The target was 5-formyltetrahydrofolate cyclo-ligase from Paenibacillus, an enzyme of folate metabolism, and the binder was a nanobody.

Target sequence: MKGIRDSLSPETRDRLSRQASDLAVECMKQYRFASMLIYLPFRSELDTWPIIQWAWSSGVQVIVPRSQRGSREMELYDLTPEASLAAGSYGIPEPDPKTAVKYGPGQVPEVIWVPGLAFDAYGGRLGYGGGYFDTLRSRLDGEAQAAGRQPRWIGIGFQEQVIPQVPMEIHDLRLDGLVTDQGWMKFETGTGEPYHGA

Starting nanobody: DVQLVESGGGLVQPGGSLRLSCAASESIFSITPMAWYRQGPGEQRELVAVIISNGNANYADSVKGRFTISRDNAKNMVYLLMSNLRPEDTAVYYCNRLNMDPWGQGTQVTVSS

This is the structural model for those sequences.
Amino acid sequence: MKGIRDSLSPETRDRLSRQASDLAVECMKQYRFASMLIYLPFRSELDTWPIIQWAWSSGVQVIVPRSQRGSREMELYDLTPEASLAAGSYGIPEPDPKTAVKYGPGQVPEVIWVPGLAFDAYGGRLGYGGGYFDTLRSRLDGEAQAAGRQPRWIGIGFQEQVIPQVPMEIHDLRLDGLVTDQGWMKFETGTGEPYHGA
Amino acid sequence: DVQLVESGGGLVQPGGSLRLSCAASESIFSITPMAWYRQGPGEQRELVAVIISNGNANYADSVKGRFTISRDNAKNMVYLLMSNLRPEDTAVYYCNRLNMDPWGQGTQVTVSS
């Protein structure tokens, strides 16, 4: 799956990233999400910066994760246009911990944009093997219950990363939707609506 | 095609100045953070400066106060104004979208007494 992203030309990845980003922005507007958690892209990942820039210009709060070597827990930071970026572990950009505002307990993003190596049409996602987003889901479930509102967990990736079925275990994070360069879909989790305004 | 073309390097004496330029060919340049990295002989590539789309910039401690990153979104250009150069600034300088593929060829800066 990582090899599929690497096999796309840089021009193709950039074009498809723009298409996927436009669809993610449509999703944000349609649901009127006021906050999002989103990854900072690295190497051949889908470029999420167009979504981040749109969020800043629209007054949408941007939360970004910072992973740590040897831990499945991610620290969450509010990333503002004034924020400093620094080289993090493995040269990955991340908020500068000296100046960044930590996104504290008791707060829940309205939507979480989830990366992956592969996706399916049933909410399945193959992650990077560290369990980072699965661990985040467990943390946020408790905070979501206290806040009385559940975040949306929406995958974002290239259509070429969509496979017929991702092997899933019972505790794996299941997505509520998926955005690719070719479209945006909701996954049925029963009869509930995908999102309700507060 | 996404291309990053660095220029403006050269040989300069300590205390001198250089202005590096980076031409980017991608259509989303104006909304993407841009950065300068450098790599000295036998060293790993290090982040030197970052500028986000609104012009806010951050610098490595080793260059703060001496280097200025700027961008011209209309021309898809990023600049690094380097002043008061020191021998330890000798490196190949690269511009990039915060460690995303692909990388350009870089431009050599040599500070020699």
């Amino acid at each position: 799956m990582k090899g599929i992203r690497d096999s796309l030309s840089p021009e193709t990845r950039d074009r498809l990233s723009r298409q996927a980003s436009d669809l993610a922005v449509e999703c944000m507007k349609q649901y009127r999400f006021a906050s999002m958690l989103i990854y900072l892209p690295f190497r051949s990942e889908l470029d999420t910066w167009p979504i981040i820039q749109w969020a800043w210009s629209s007054g949408v709060q941007v939360i970004v994760p910072r992973s740590q070597r040897g831990s499945r827990e991610m620290e969450l930071y509010d990333l503002t246009p004034e924020a400093s970026l620094a080289a993090g572990s493995y040269g990955i950009p991340e908020p500068d911990p000296k100046t960044a505002v930590k996104y504290g307990p008791g707060q829940v993003p309205e939507v979480i944009w989830v990366p992956g190596l592969a996706f399916d049409a049933y909410g399945g996602r193959l992650g990077y093997g560290g369990g980072y987003f699965d661990t985040l889901r467990s943390r946020l479930d408790g905070e979501a219950q206290a806040a009385g509102r559940q975040p949306r967990w929406i995958g974002i990736g290239f259509q070429e990363q969509v496979i017929p079925q991702v092997p899933m275990e019972i505790h794996d994070l299941r997505l509520d939707g998926l955005v690719t360069d070719q479209g945006w879909m909701k996954f049925e989790t029963g009869t509930g609506e995908p999102y309700h305004g507060a | 095609d996404v291309q990053l073309v660095e220029s403006g390097g050269g040989l300069v004496q300590p205390g001198g100045s250089l202005r590096l330029s980076c031409a980017a060919s991608e259509s989303i340049f104006s909304i993407t953070p841009m950065a300068w990295y450098r790599q000295g002989p036998g060293e790993q590539r290090e982040l030197v400066a970052v500028i986000i789309s609104n012009g806010n910039a951050n610098y490595a401690d080793s260059v703060k106060g001496r280097f200025t990153i700027s961008r011209d979104n209309a021309k898809n250009m990023v600049y690094l104004l380097m002043s008061n150069l020191r021998p330890e600034d000798t490196a190949v300088y690269y511009c990039n979208r915060l460690n995303m593929d692909p990388w350009g060829q870089g431009t050599q800066v040599t500070v020699s007494s």

The site on the target combined helical surfaces, around Pro10 to Asp14 and Trp49 to Trp56, with two loop regions, Pro41 to Asp47 and Pro81 to Lys98. Numbering here runs sequentially along each chain and follows no antibody scheme. All structures and effects on binding were computed, so they should be read as plausible estimates and not as measurements. Each mutant was compared with the parent, meaning the best design up to that point.

## Serine at 33

With serine in place of Pro33, in the nanobody's CDR1, the modelled interaction got weaker. The proline had rested against the target's Trp49, whereas the mutant could not be placed reliably. A small polar side chain probably made a poor substitute for a rigid, nonpolar ring next to a tryptophan.

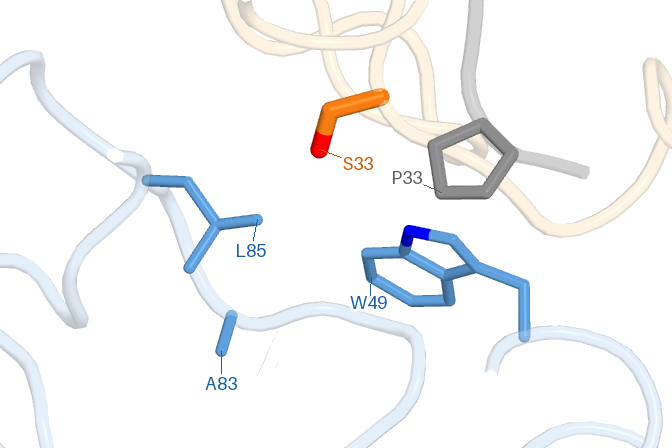
Serine in place of Pro33 near the target's Trp49, Ala83 and Leu85, with the old side chain gray, the new one orange and target residues blue. The close-ups each come from a single predicted structure, whose polar contacts are dashed; the text counts only contacts that most of the models share.

## Tyrosine at 98

Tyrosine in place of Leu98, in CDR3, was computed to be favorable. Leucine had touched the target's Trp49 and Pro93. Tyrosine kept Pro93, exchanged Trp49 for Leu85 and hydrogen-bonded to the backbone of Ala86. This target loop seemed to suit a ring that could both cover nonpolar side chains and offer a hydroxyl to the main chain. The mutant became the parent.

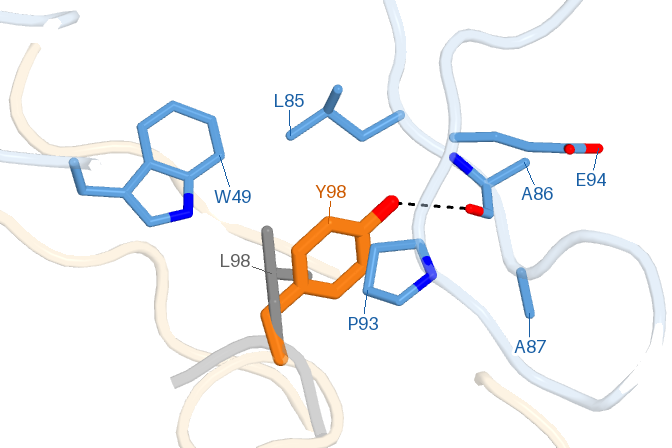
Tyrosine in place of Leu98, with the target's Trp49, Leu85, Ala86 and Pro93.

## Tryptophan at 33

Tryptophan in place of Pro33 made the modelled interaction much weaker. In the new parent, the proline lay against both Trp49 and Leu85 of the target. No dependable pose emerged for the mutant, perhaps because the large indole could not fit there.

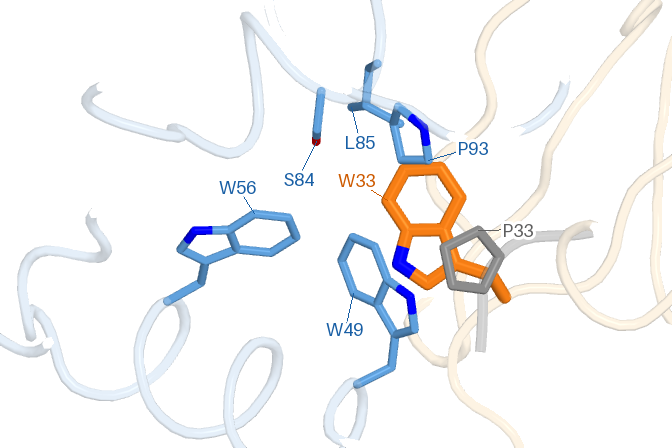
Tryptophan in place of Pro33, with the target's Trp49, Trp56 and Leu85.

## Leucine at 33

Leucine in place of Pro33 was computed to be strongly unfavorable. It offered the target's Trp49 and Leu85 another nonpolar partner, yet the binding mode became uncertain. Hydrophobicity alone was apparently not enough.

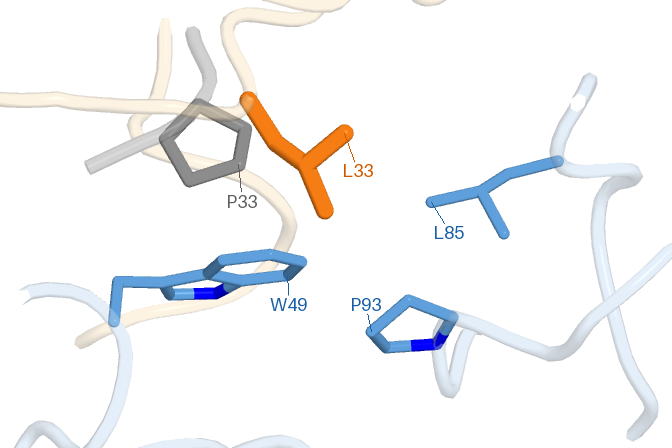
Leucine in place of Pro33, with the target's Trp49, Leu85 and Pro93.

## Lysine at 33

With lysine in place of Pro33, the modelled interaction weakened sharply, again without a trustworthy pose. A flexible, charged chain would be an awkward neighbor for the target's Trp49 and Leu85. But small, large, nonpolar and charged replacements had all lost ground, which pointed to proline's own shape or its restraint of the backbone. Pro33 stayed.

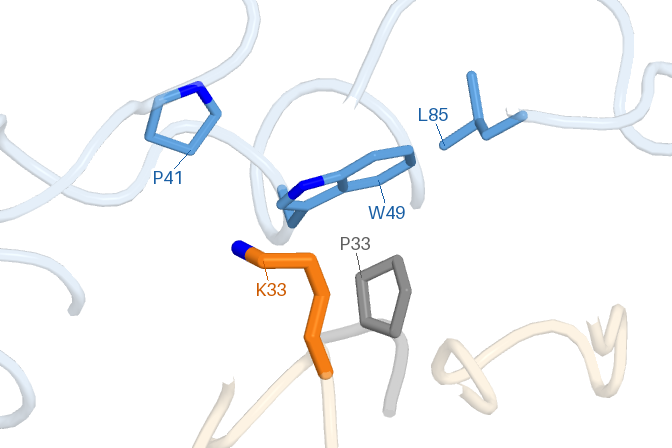
Lysine in place of Pro33, with the target's Pro41, Trp49 and Leu85.

## Tyrosine at 97

Tyrosine in place of Arg97, in CDR3, was computed to be highly unfavorable. The arginine had formed a salt bridge with the target's Asp14, which a neutral ring could not reproduce. The mutant had no reliable placement, suggesting that the charge pair helped anchor the nanobody, and the edit was dropped.

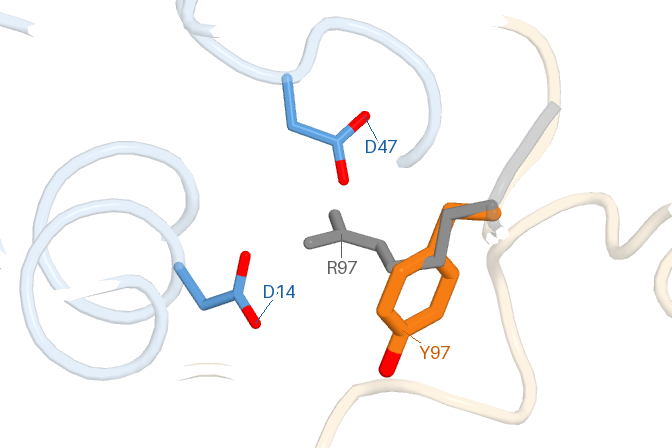
Tyrosine in place of Arg97, laid onto the parent's pose, with the target's Asp14 and Asp47.

## Methionine at 52

The modelled interaction got stronger with methionine in place of Ile52, in CDR2. Isoleucine had contacted the target's Pro81 and Leu85, while methionine reached Trp49 and Leu85. Its longer, unbranched chain may have adapted better to this nonpolar surface. Elsewhere, the nanobody's framework Leu47 gained a main-chain hydrogen bond with the target's Gly88, and its Asn56 lost a bond to the target's Pro81 backbone. Met52 was carried forward.

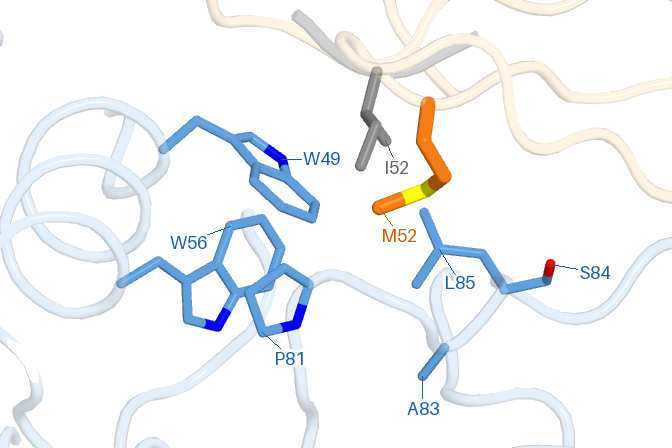
Methionine in place of Ile52, with the target's Trp49, Pro81, Ser84 and Leu85.

## Alanine at 33, tyrosine at 54

Alanine in place of Pro33, together with tyrosine in place of Asn54 in CDR2, was computed to be very unfavorable. In the parent, the proline had met the target's Trp49 and Leu85, and the asparagine had hydrogen-bonded to the backbone of Pro81. The mutant's pose was too uncertain to interpret. Earlier results made the missing proline a likely culprit, although the two edits were not separated.

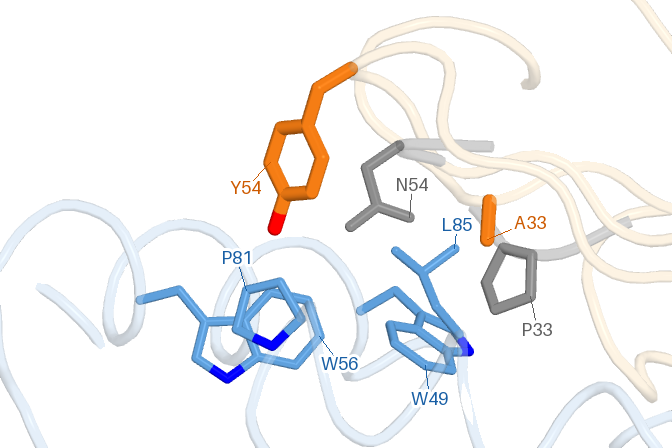
Alanine in place of Pro33 and tyrosine in place of Asn54, with the target's Trp49, Pro81 and Leu85.

## Serine at 28, tyrosine at 32

Two CDR1 edits, serine in place of Ile28 and tyrosine in place of Thr32, made the modelled interaction much stronger. Isoleucine had leaned on the target's Arg18, and serine hydrogen-bonded to it instead. Threonine had only grazed the target's Asp47 and Trp49, whereas tyrosine lay against both and hydrogen-bonded to Asp47.

Meanwhile, the nanobody's Met52 shifted from the target's Trp49 to Ser84, and its Arg97 lost a salt bridge with the target's Asp47. Each edit plausibly supplied a better polar partner for a charged residue, but neither could be credited alone. Both entered the parent.

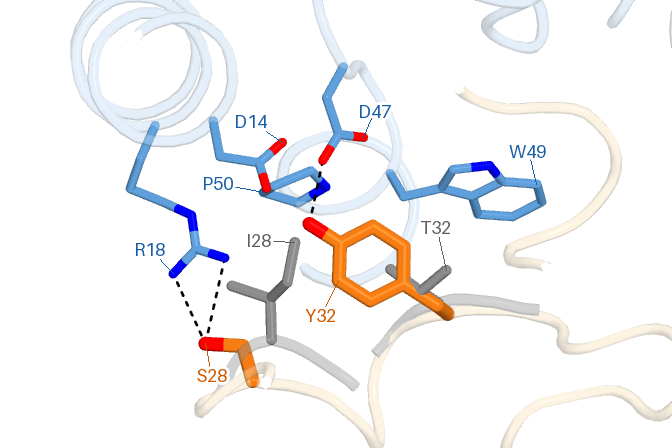
Serine in place of Ile28 and tyrosine in place of Thr32, with the target's Arg18, Asp47 and Trp49.

## Glutamate at 54, arginine at 100

Glutamate in place of Asn54, with arginine in place of Met100 in CDR3, left the modelled interaction about the same. Methionine had touched the target's Pro41 and Asp47. Arginine kept Pro41 and hydrogen-bonded to the backbone at Phe42, Arg43 and Glu45. Glutamate, lacking asparagine's side-chain donor, lost the bond to the target's Pro81, and the nanobody's Leu47 lost its bond to the target's Gly88. Gains and losses may have cancelled, and the parent was retained.

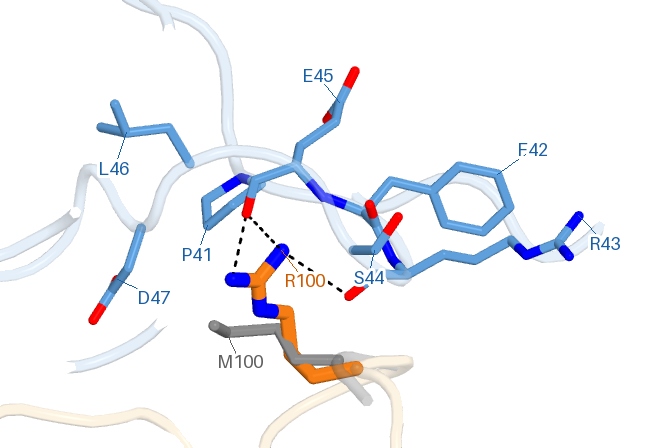
Arginine in place of Met100, with the target's Pro41, Phe42, Arg43, Glu45 and Asp47.

## Glycine at 59, methionine at 102

Glycine in place of Tyr59 in CDR2, combined with methionine in place of Pro102 in CDR3, was computed to be unfavorable. Position 59 still only brushed the target's Ala87, and position 102 still met Pro10. New contacts even appeared with the target's Tyr90 and Asp47, so the contacts did not explain the decline. Neither edit was kept.

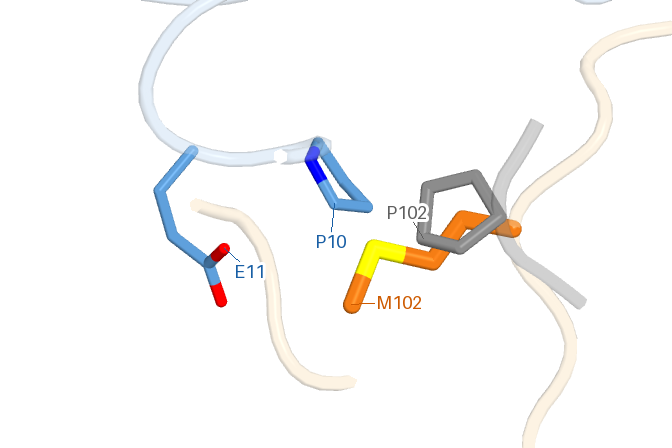
Methionine in place of Pro102, with the target's Pro10 and Glu11.

## Tyrosine at 99, arginine at 100

With tyrosine in place of Asn99 and arginine in place of Met100, both in CDR3, the modelled interaction got stronger. Tyrosine preserved asparagine's contact with the target's Phe42 and its main-chain bond with Arg43. It gave up a hydrogen bond to Gly91 but spread across Gly91, Ile92 and Pro93. Arginine kept methionine's contact with the target's Pro41, left Asp47 and bonded to the backbone at Arg43 and Glu45.

Broader packing and extra backbone bonds may together have outweighed the loss of the bond between the nanobody's Leu47 and the target's Gly88. The pair was carried forward.

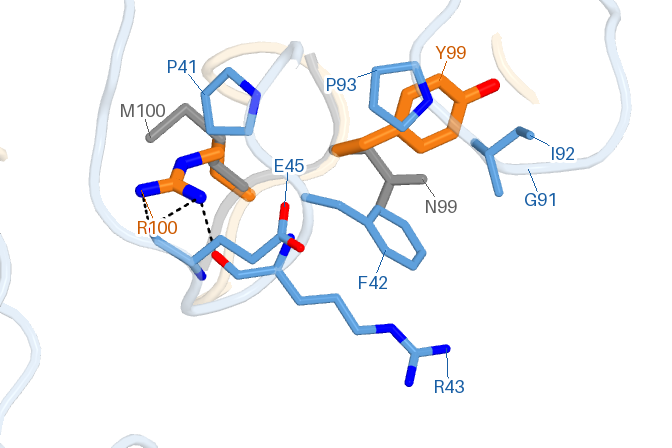
Tyrosine in place of Asn99 and arginine in place of Met100, with the target's Pro41 to Arg43, Glu45 and Gly91 to Pro93.

## Prolines at 31 and 58

Proline in place of Ile31 in CDR1 and proline in place of Asn58 in CDR2 together made the modelled interaction far weaker. Position 31 kept the target's Pro50 but lost both its packing and its backbone hydrogen bond with Gln53. Position 58 lost hydrogen bonds to the target's Asp96 and Leu85 backbone, along with contact at Ala87.

The damage spread: the nanobody's Tyr32 lost its bond to the target's Asp47, and its Pro33 and Val50 came away from the target's Leu85. Proline donates no hydrogen bonds and restricts the backbone, either of which could have mattered. The parent stood.

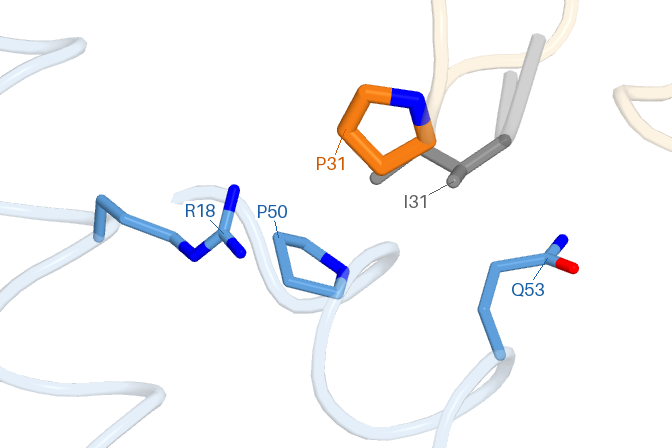
Proline in place of Ile31, with the target's Arg18, Pro50 and Gln53.

## Glycine at 102

Glycine in place of Pro102 was computed to be roughly neutral. The proline's contact with the target's Pro10 disappeared, while the nanobody's Arg100 picked up contact with the target's Asp47. The proline contact therefore seemed dispensable, but the mutant was not adopted.

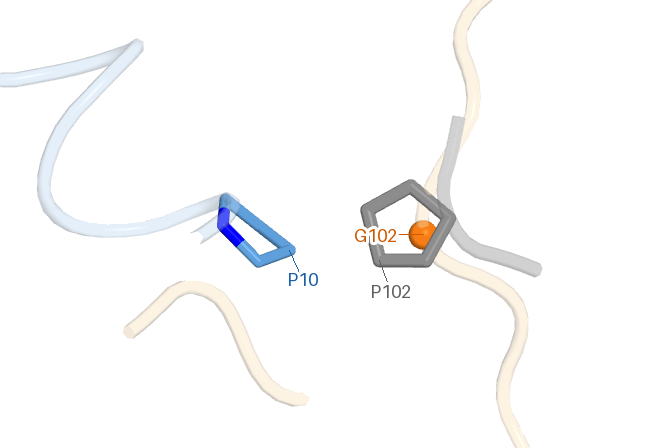
Glycine in place of Pro102, with the target's Pro10.

## Isoleucine at 53, leucine at 99

Isoleucine in place of Ser53 in CDR2, plus leucine in place of Tyr99, weakened the modelled interaction greatly. Serine's hydrogen bond to the target's Gln53 gave way to a glancing touch. Leucine kept all of tyrosine's target partners, including Phe42, Ile92 and Pro93. The lost hydrogen bond was the visible suspect, though leucine may also have covered that surface less well. Both edits were discarded.

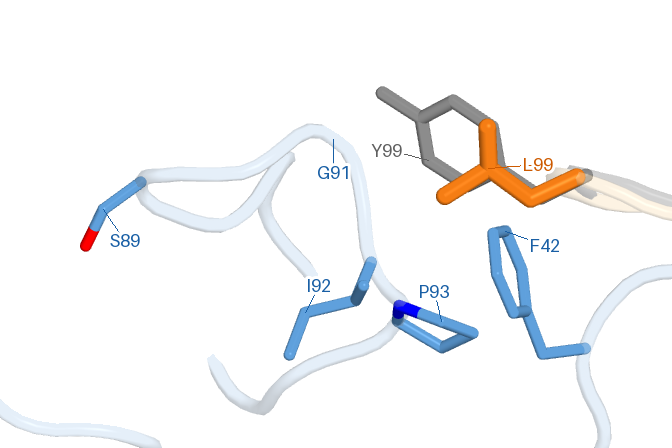
Leucine in place of Tyr99, with the target's Phe42, Gly91, Ile92 and Pro93.

## Tryptophan at 97, aspartate at 102

Tryptophan in place of Arg97 and aspartate in place of Pro102 were jointly computed to be strongly unfavorable. The parent's side chains had engaged the target's Asp14 and Pro10, respectively, but the mutant found no convincing pose. Because glycine had been tolerated at 102 and tyrosine had been costly at 97, losing the salt bridge was the likelier cause, though the new negative charge may have contributed.

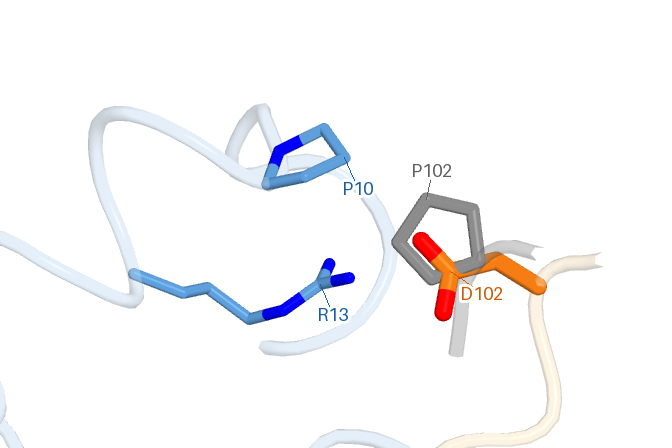
Aspartate in place of Pro102, with the target's Pro10 and Arg13.

## Tryptophan at 101

The modelled interaction was essentially unchanged with tryptophan in place of Asp101, in CDR3. Both residues lay against the target's Arg43 and made a main-chain hydrogen bond with it. Tryptophan's backbone also bonded to the target's Arg13, but the nanobody's Arg100 now sat near that same positive charge. This position seemed to work mainly through its backbone, and Asp101 remained.

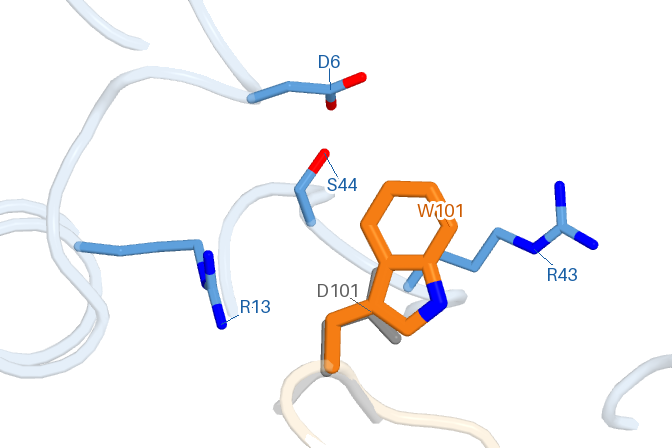
Tryptophan in place of Asp101, with the target's Arg13, Arg43 and Ser44.

## Lysine at 99, tyrosine at 100

Lysine in place of Tyr99, with tyrosine in place of Arg100, made the modelled interaction much weaker. Position 99 retained only the target's Pro93, losing Phe42, Gly91, Ile92 and the main-chain bond with Arg43. Position 100 lost the target's Pro41 and both backbone bonds, and merely skimmed Asp14. A charge facing a nonpolar patch, a ring replacing arginine's donors, or both, probably loosened CDR3's hold. The parent was kept.

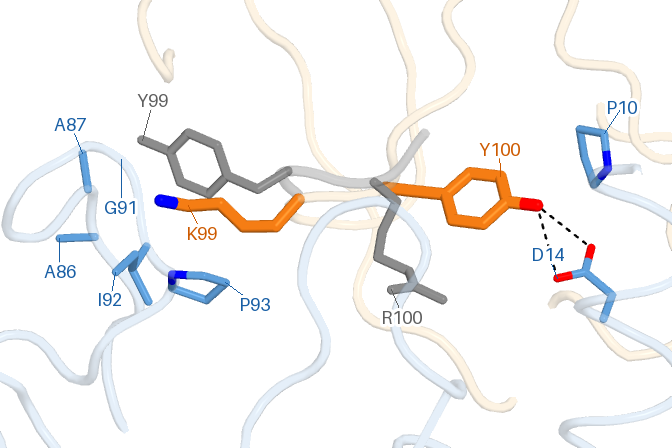
Lysine in place of Tyr99 and tyrosine in place of Arg100, with the target's Asp14, Gly91, Ile92 and Pro93.

## What the predictions favored

The best design overall carried Ser28, Tyr32, Met52, Tyr98, Tyr99 and Arg100. Its interface was confidently predicted, and its modelled interaction was much stronger than that of the starting nanobody.

Best design: DVQLVESGGGLVQPGGSLRLSCAASESSFSIYPMAWYRQGPGEQRELVAVIMSNGNANYADSVKGRFTISRDNAKNMVYLLMSNLRPEDTAVYYCNRYYRDPWGQGTQVTVSS

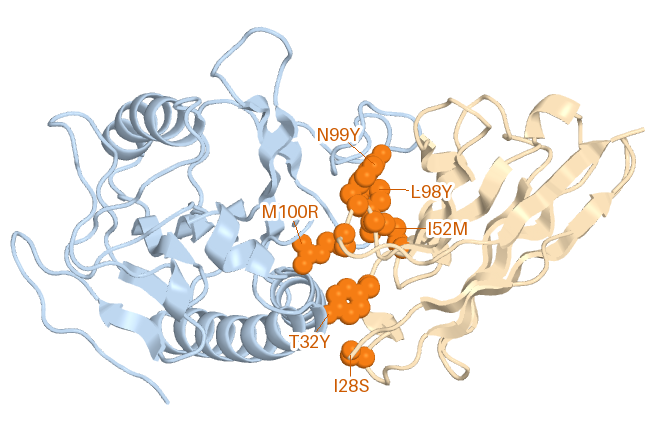
The whole complex, with the target pale blue, the nanobody pale orange and side chains that differ from the start as orange spheres.

The predictions favored covering the target's nonpolar surface around Trp49, Leu85 and Pro93 with proline at nanobody position 33, flexible methionine at 52 and tyrosines at 32, 98 and 99. The tyrosines at 32 and 98 also supplied hydrogen bonds. Around that surface, they favored polar partners: arginine at 97 for the target's Asp14, serine at 53 for Gln53, and asparagine at 58 and arginine at 100 for exposed loop backbone.

Support for positions 32, 53, 58, 99 and 100 came only from paired edits. The same held for Ser28, whose bond to the target's Arg18 was not among the best design's contacts. Positions 101 and 102 looked more forgiving.

The predictions argued against replacing the nanobody's Pro33 or trading its Arg97 for an aromatic ring. With less certainty about the individual edits, they also disfavored prolines at 31 and 58, a nonpolar side chain at 53, and lysine at 99 paired with tyrosine at 100.